User: The target is Transfer Agent from Rhizobiaceae, possibly one domain of it: MANSNRGSVSLKAGDKEYTLSFSVNALCELEDAFGMPIQKIGSIFNDAENITVKDVRKLICAALHDHHPEVEINEAGKIATDAGLPSCMEKIGKAFQLAFPEARGNANPRIARSSAR

The starting design is a 92-residue minibinder: MSKAEKLLKKLLKLLKKFEKEYKDNPELAKSAQEMYDIFKNNPDELFIQMAGYSLFSLIVKESGVDDKHFKKFKKLMKKYKKEMEKELKKQQ

Modelled complex:
Amino acid sequence: MANSNRGSVSLKAGDKEYTLSFSVNALCELEDAFGMPIQKIGSIFNDAENITVKDVRKLICAALHDHHPEVEINEAGKIATDAGLPSCMEKIGKAFQLAFPEARGNANPRIARSSAR
Amino acid sequence: MSKAEKLLKKLLKLLKKFEKEYKDNPELAKSAQEMYDIFKNNPDELFIQMAGYSLFSLIVKESGVDDKHFKKFKKLMKKYKKEMEKELKKQQ
């Protein structure tokens, strides 16, 4: 079955399995939570020295809401901990790339001759 | 074998040494195993590897351990990132 929301990624946390995706609503939620445009939020994944647990909690919470709308921020944090933080970030990163393929390289958002930057 | 692939093999070995050294610390051992798996499952995806690394590094820093294998791992990660970035730039 095709997912109408830019695609989804599975996250296993203990015995439970969650579906992560970044629909337009989830991306708006991220912009509100971080106070910056979605293009700049992608750089958080590259900033290994400055990322915080609060950043991760915001990311997983937004990614969960498309398929798990009743999950609150504290529960999202527990899910991330149960999944393992590095594994959680792997899956969040994959979900983000499905919504923003240009984030894959993080250095070359556009290559086509006829396109803007 | 490319320079990035040679560095990746060294990174994987260091993760296994770290995991074994901290077998009695579940959080540290699990985070190293997860980072190992992230490299294995995403060998060509620097973005994903850096996302996982940021949290592995955070966990080690919060634990307070002063670990030589992790210090070497961090140095090799910097070299690895540079080599992977070179490969991405060639795709322009």

Where do they meet?

Advisor: Binder helices 2 and 3 cover a largely helical target surface, where hydrophobic F45, V53, L85, P86 and M89 lie alongside polar S87, E90, K94 and Q97. Every structure and binding outcome here is computed, with nothing measured.

User: With the starting design as the baseline, what do the binder substitutions I48V and L55F do?

Advisor: Computed binding goes down sharply. Binder I48 originally rests against target E90, G93, K94 and Q97, and L55 against target V56, L85, P86 and M89. The variant has no reliable pose, so crowding by phenylalanine is only a guess.

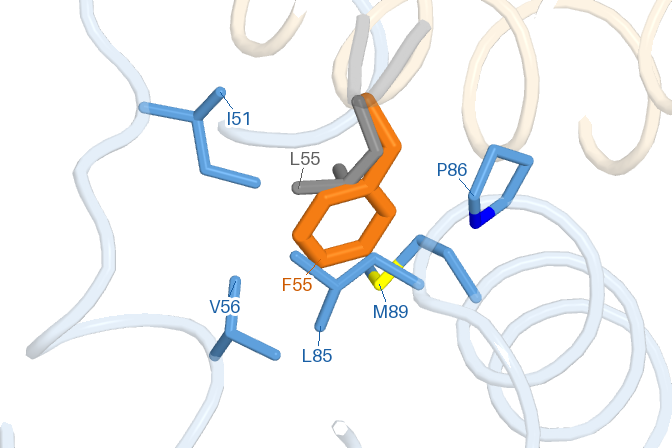
L55F near target V56, L85, P86 and M89, with the old side chain gray, the new one orange and target residues blue. In every panel, a dashed line is a polar contact in that particular model; the text counts only contacts that most of the models share.

User: And I48L with L55Q?

Advisor: The predicted effect is strongly negative, again without a dependable pose. Glutamine may be poorly suited to the hydrophobic target patch that L55 covers, though position 48 changes shape too.

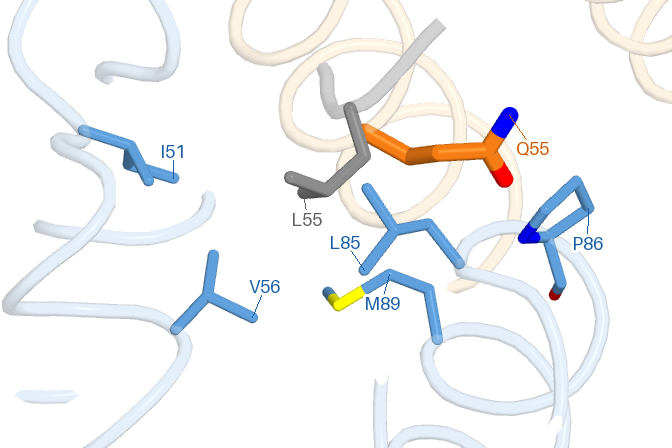
L55Q beside target V56, L85, P86 and M89.

User: What about K30R and E34Q in helix 2?

Advisor: This variant is more likely to bind, by the model, and becomes the baseline. Where lysine only grazes the target, arginine hydrogen-bonds to the backbone of target T81 and D82. Q34 keeps glutamate's contacts with target G84, P86 and the S87 backbone, and trades a bond to the S87 side chain for one to the A83 backbone. Both new residues can donate hydrogen bonds to carbonyls, which may explain the gain.

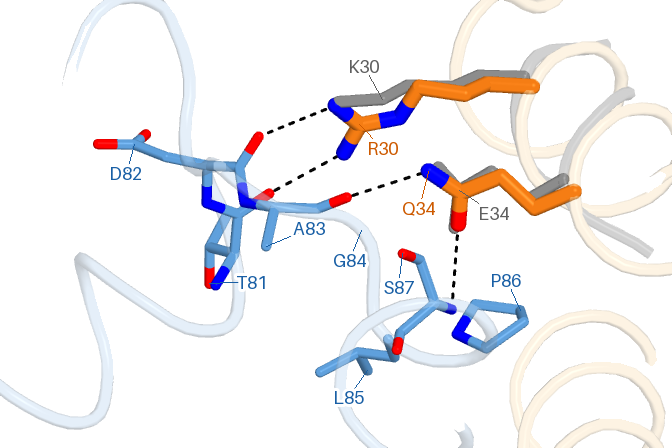
K30R and E34Q along target T81 through S87.

User: How do D44Q and Q91A fare?

Advisor: Computed binding holds about level, so the baseline stays. Binder loop position 44 goes from brushing target S115 and R117 to brushing A107. Alanine gives up Q91's hydrogen bond to target S114, which appears dispensable.

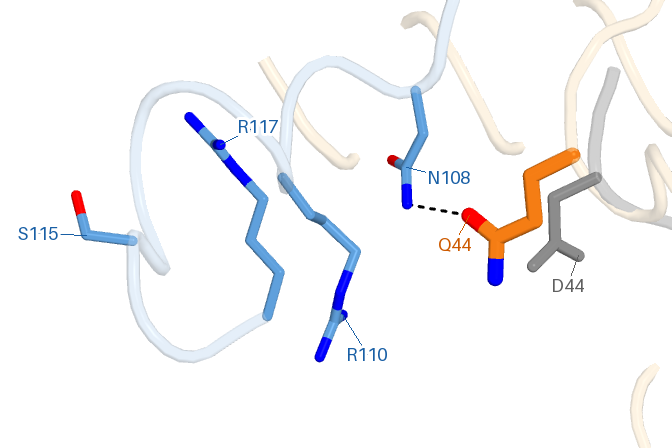
D44Q near target N108, R110, S115 and R117.

User: E45T with L88Y?

Advisor: The pair is computed to be unfavorable. Binder E45 loses its salt bridge to target R104, and threonine just skims Q97. In helix 4, Y88 meets target N106 and A107, whereas leucine has no lasting contact. Either substitution could be responsible.

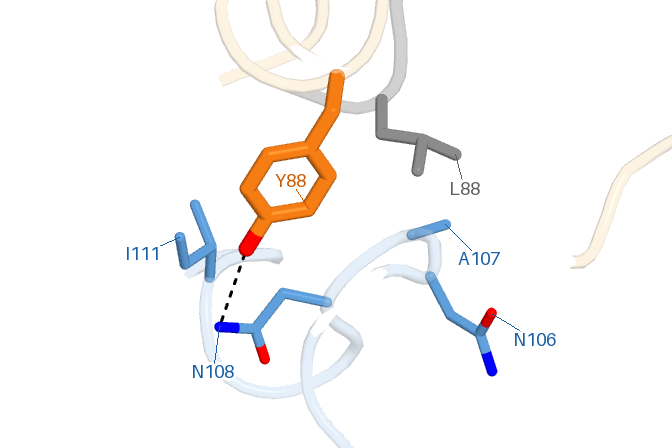
L88Y near target N106 and A107, with the old binder laid onto the new pose.

User: What happens with Q34E and I48V?

Advisor: The predicted effect is neutral, and neither is kept. E34 regains its original contacts, while the shorter V48 holds target E90 and K94 but loses G93 and Q97. This points to L55F in the earlier I48V pairing. It also hints that R30 matters more than Q34, although R30's bonds to target T81 and D82 vanish here without evident cost.

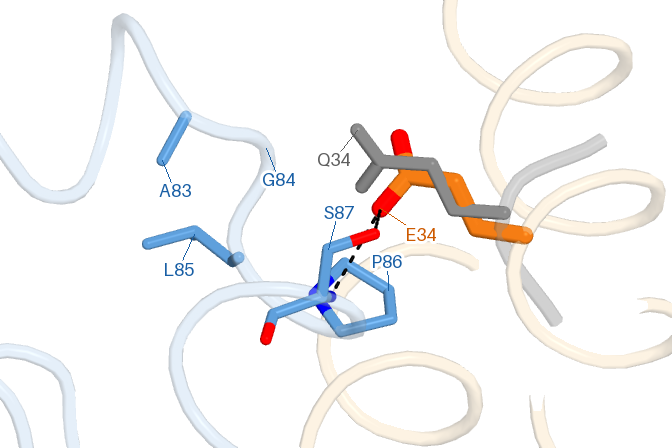
Q34E beside target A83, G84, P86 and S87.

User: And I59V with K81L?

Advisor: The variant is much less likely to bind, by the model. In helix 3, valine retains isoleucine's contact with target L85 but not P86, and binder L58 leaves target T52. Binder position 81 has no stable contact either way. These small changes hardly explain so large a drop.

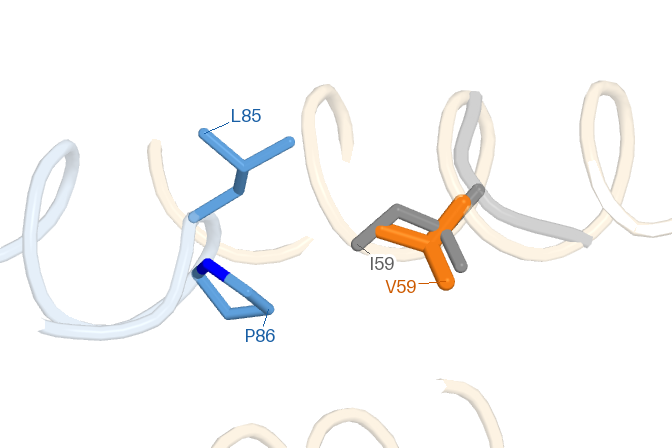
I59V next to target L85 and P86.

User: What do F47I and G52L do?

Advisor: Computed binding falls steeply. Binder F47 spans target F45, G93, Q97 and R104, and isoleucine holds none of them. L52 presses against target P86 and M89, where glycine only skirts P86. Losing the ring and wedging in a side chain could both hurt.

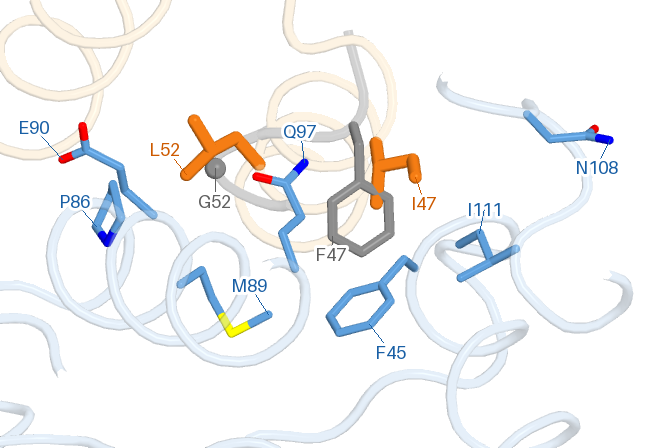
F47I and G52L among target F45, P86, M89 and Q97.

User: D44G and S54L?

Advisor: Together they are computed to be highly unfavorable. Binder G44 makes a backbone hydrogen bond with target N108, and L54 adds target F45 and I51 to serine's contact with A48. Binder L58 loses target T52. The mostly added contacts don't explain the decline, though leucine might be too bulky here.

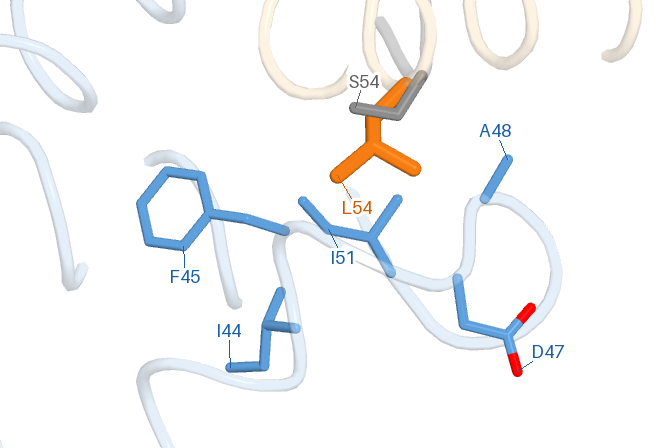
L54, from S54L, beside target F45, A48 and I51.

User: What about G52Y with L55F?

Advisor: The predicted effect is heavily negative, and no trustworthy pose emerges. Binder G52 and L55 both face target P86, so two rings there plausibly hold the helices apart.

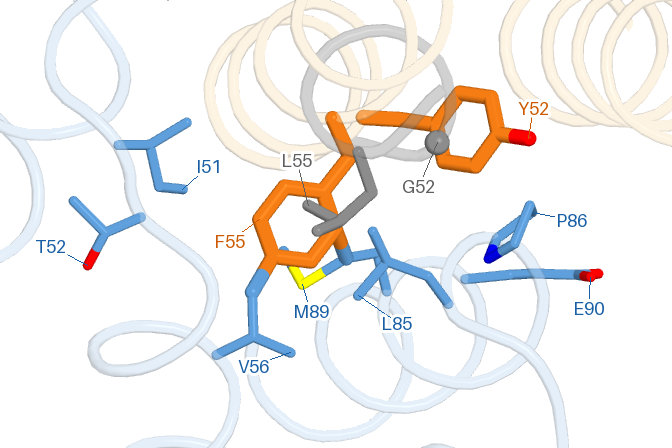
G52Y and L55F near target L85, P86 and M89.

User: And G52F with L55Y?

Advisor: This variant is also far less likely to bind, by the model. Its placement is too uncertain to read contacts from, but the same crowding around target P86 would fit.

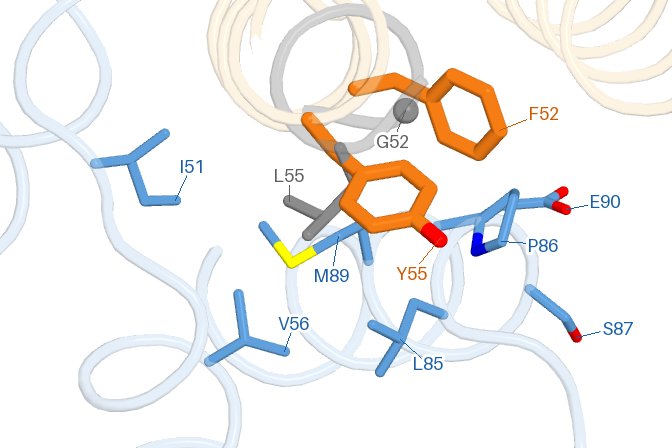
G52F and L55Y near target V56, P86 and M89.

User: How about E45K and L88M?

Advisor: Computed binding is essentially unchanged, so the baseline stands. Binder K45 meets target A107 in place of the R104 salt bridge, and M88 reaches target N106 and N108. The bridge therefore looks optional, as does binder L58's contact with target T52, which is lost here too.

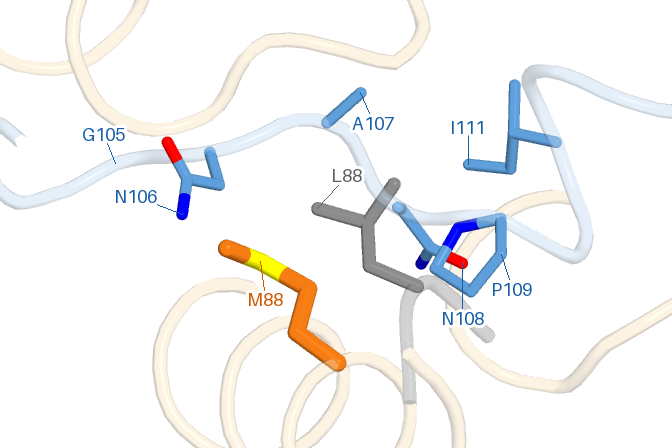
L88M beside target N106, A107 and N108.

User: I48F with G52A?

Advisor: The predicted effect is sharply negative. Binder F48 keeps target G93, K94 and Q97 but loses E90. A52 settles against target P86, while binder Q34 and L55 lose that proline. Even a methyl group may disturb the fit, though the ring at 48 could be to blame.

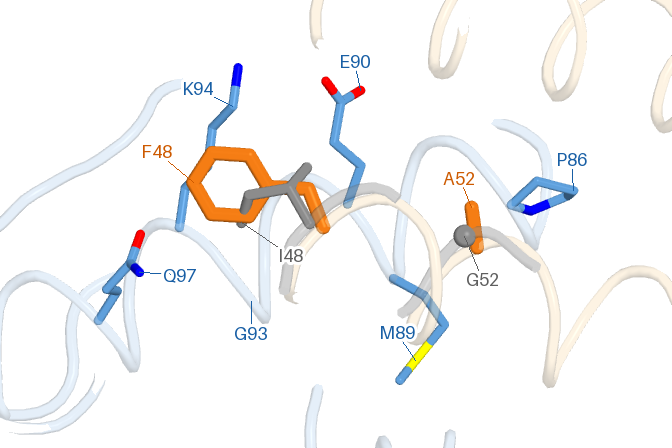
I48F and G52A near target P86, E90, G93 and K94.

User: What do L55E and Q91F do?

Advisor: Computed binding goes down a long way, leaving no credible pose. Burying a charge against target V56, L85 and M89 would be costly. Binder Q91's bond to target S114 already seems expendable, so L55E is the likelier cause.

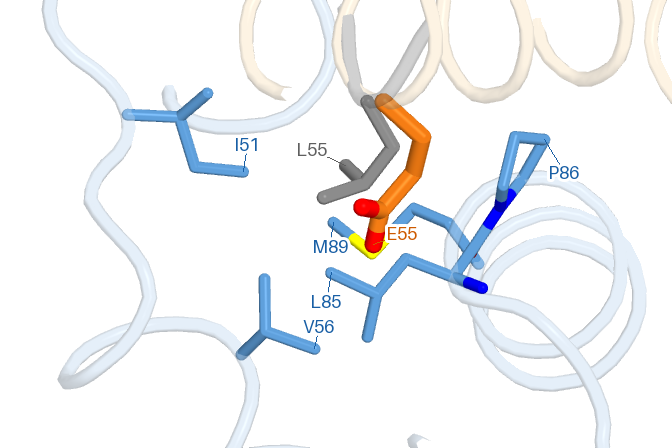
L55E near target V56, L85 and M89, with the variant laid onto the earlier design's pose.

User: And R30Y with I48V?

Advisor: This one is less likely to bind, by the model. Tyrosine forfeits arginine's bonds to the backbone of target T81 and D82, merely grazing A83 and G84. Binder V48 again holds only target E90 and K94. Since valine is tolerated alongside Q34E, R30Y probably accounts for the drop.

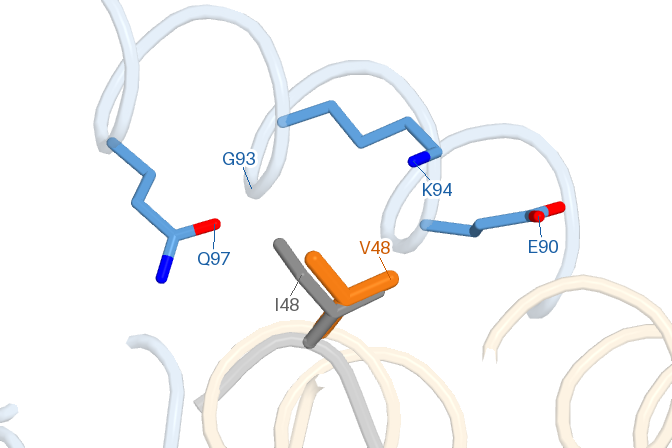
I48V against target E90, G93, K94 and Q97.

User: What about L55G and K90E?

Advisor: The pair is computed to be strongly favorable and becomes the baseline. Glycine only brushes target L85, P86 and M89, which leucine packs against, and binder position 90 has no persistent contact before or after. The pose shifts: binder Y53 hydrogen-bonds to target E49 and S54 reaches target I51, while I48 loses target E90 and I59 loses target P86. Removing the side chain may let helix 3 reseat, consistent with the poor predictions for F, Y, Q and E at 55. Still, a contribution from K90E cannot be excluded.

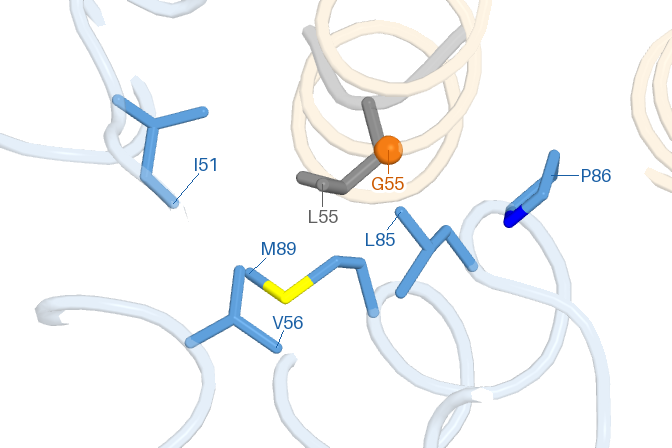
L55G facing target I51, V56, L85, P86 and M89.

User: L46V and Y53F?

Advisor: The predicted effect is negligible, and neither is adopted. Binder position 46 loses a faint contact with target A107. F53 keeps target A48 but loses E49, along with the hydroxyl's hydrogen bond. New bonds from binder A51 and S54 to the backbone of target F45 may compensate.

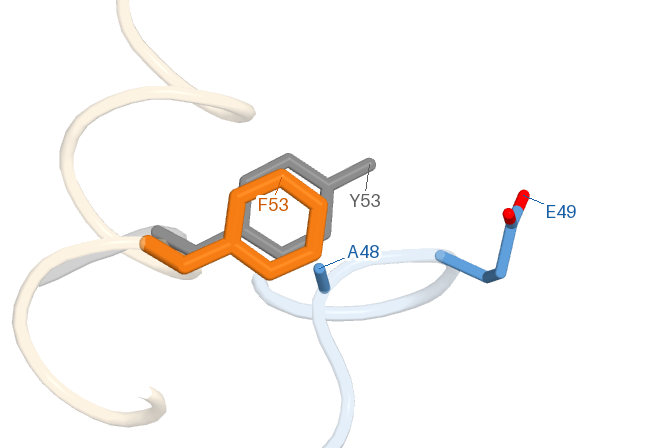
Y53F beside target A48 and E49.

User: And I38T with Q91F?

Advisor: Computed binding stays about where it is, as does the baseline. In helix 2, threonine gives up isoleucine's packing on target P86 but hydrogen-bonds to target E90, perhaps an even trade. Binder F91 only skims target S115, and its tolerance supports blaming L55E in their earlier pairing.

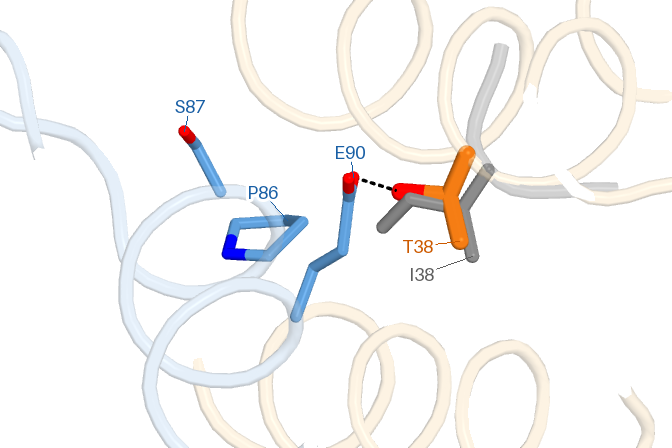
I38T near target P86, S87 and E90.

User: Which design is best overall?

Advisor: The one carrying K30R, E34Q, L55G and K90E. It is far more likely to bind than the start, by the model, and its predicted interface is confident: MSKAEKLLKKLLKLLKKFEKEYKDNPELARSAQQMYDIFKNNPDELFIQMAGYSGFSLIVKESGVDDKHFKKFKKLMKKYKKEMEKELKEQQ

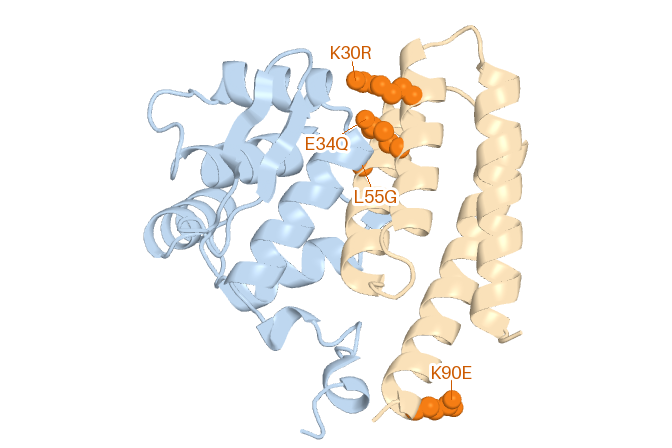
The final complex, with the target pale blue, the binder pale orange and side chains that differ from the start as orange spheres.

User: So what does this target want from a binder?

Advisor: The predictions favor hydrogen-bond donors facing the target backbone at T81 to A83, especially arginine at binder 30, with glutamine or glutamate at 34 near target S87. Binder I38 and N42 engage target E90, and threonine also serves at 38.

On helix 3, they favor phenylalanine at 47 against target F45, G93 and Q97, isoleucine or valine at 48, a ring at 53 over target A48, serine at 54, and aliphatic L58 and I59 against target L85. Glycine is favored at 52 and 55, facing target P86, the latter seen only alongside K90E.

They argue against rings, glutamine or glutamate at 55, added bulk at 52 or 54, and giving up R30 or F47. Because substitutions come in pairs, these individual preferences remain inferences.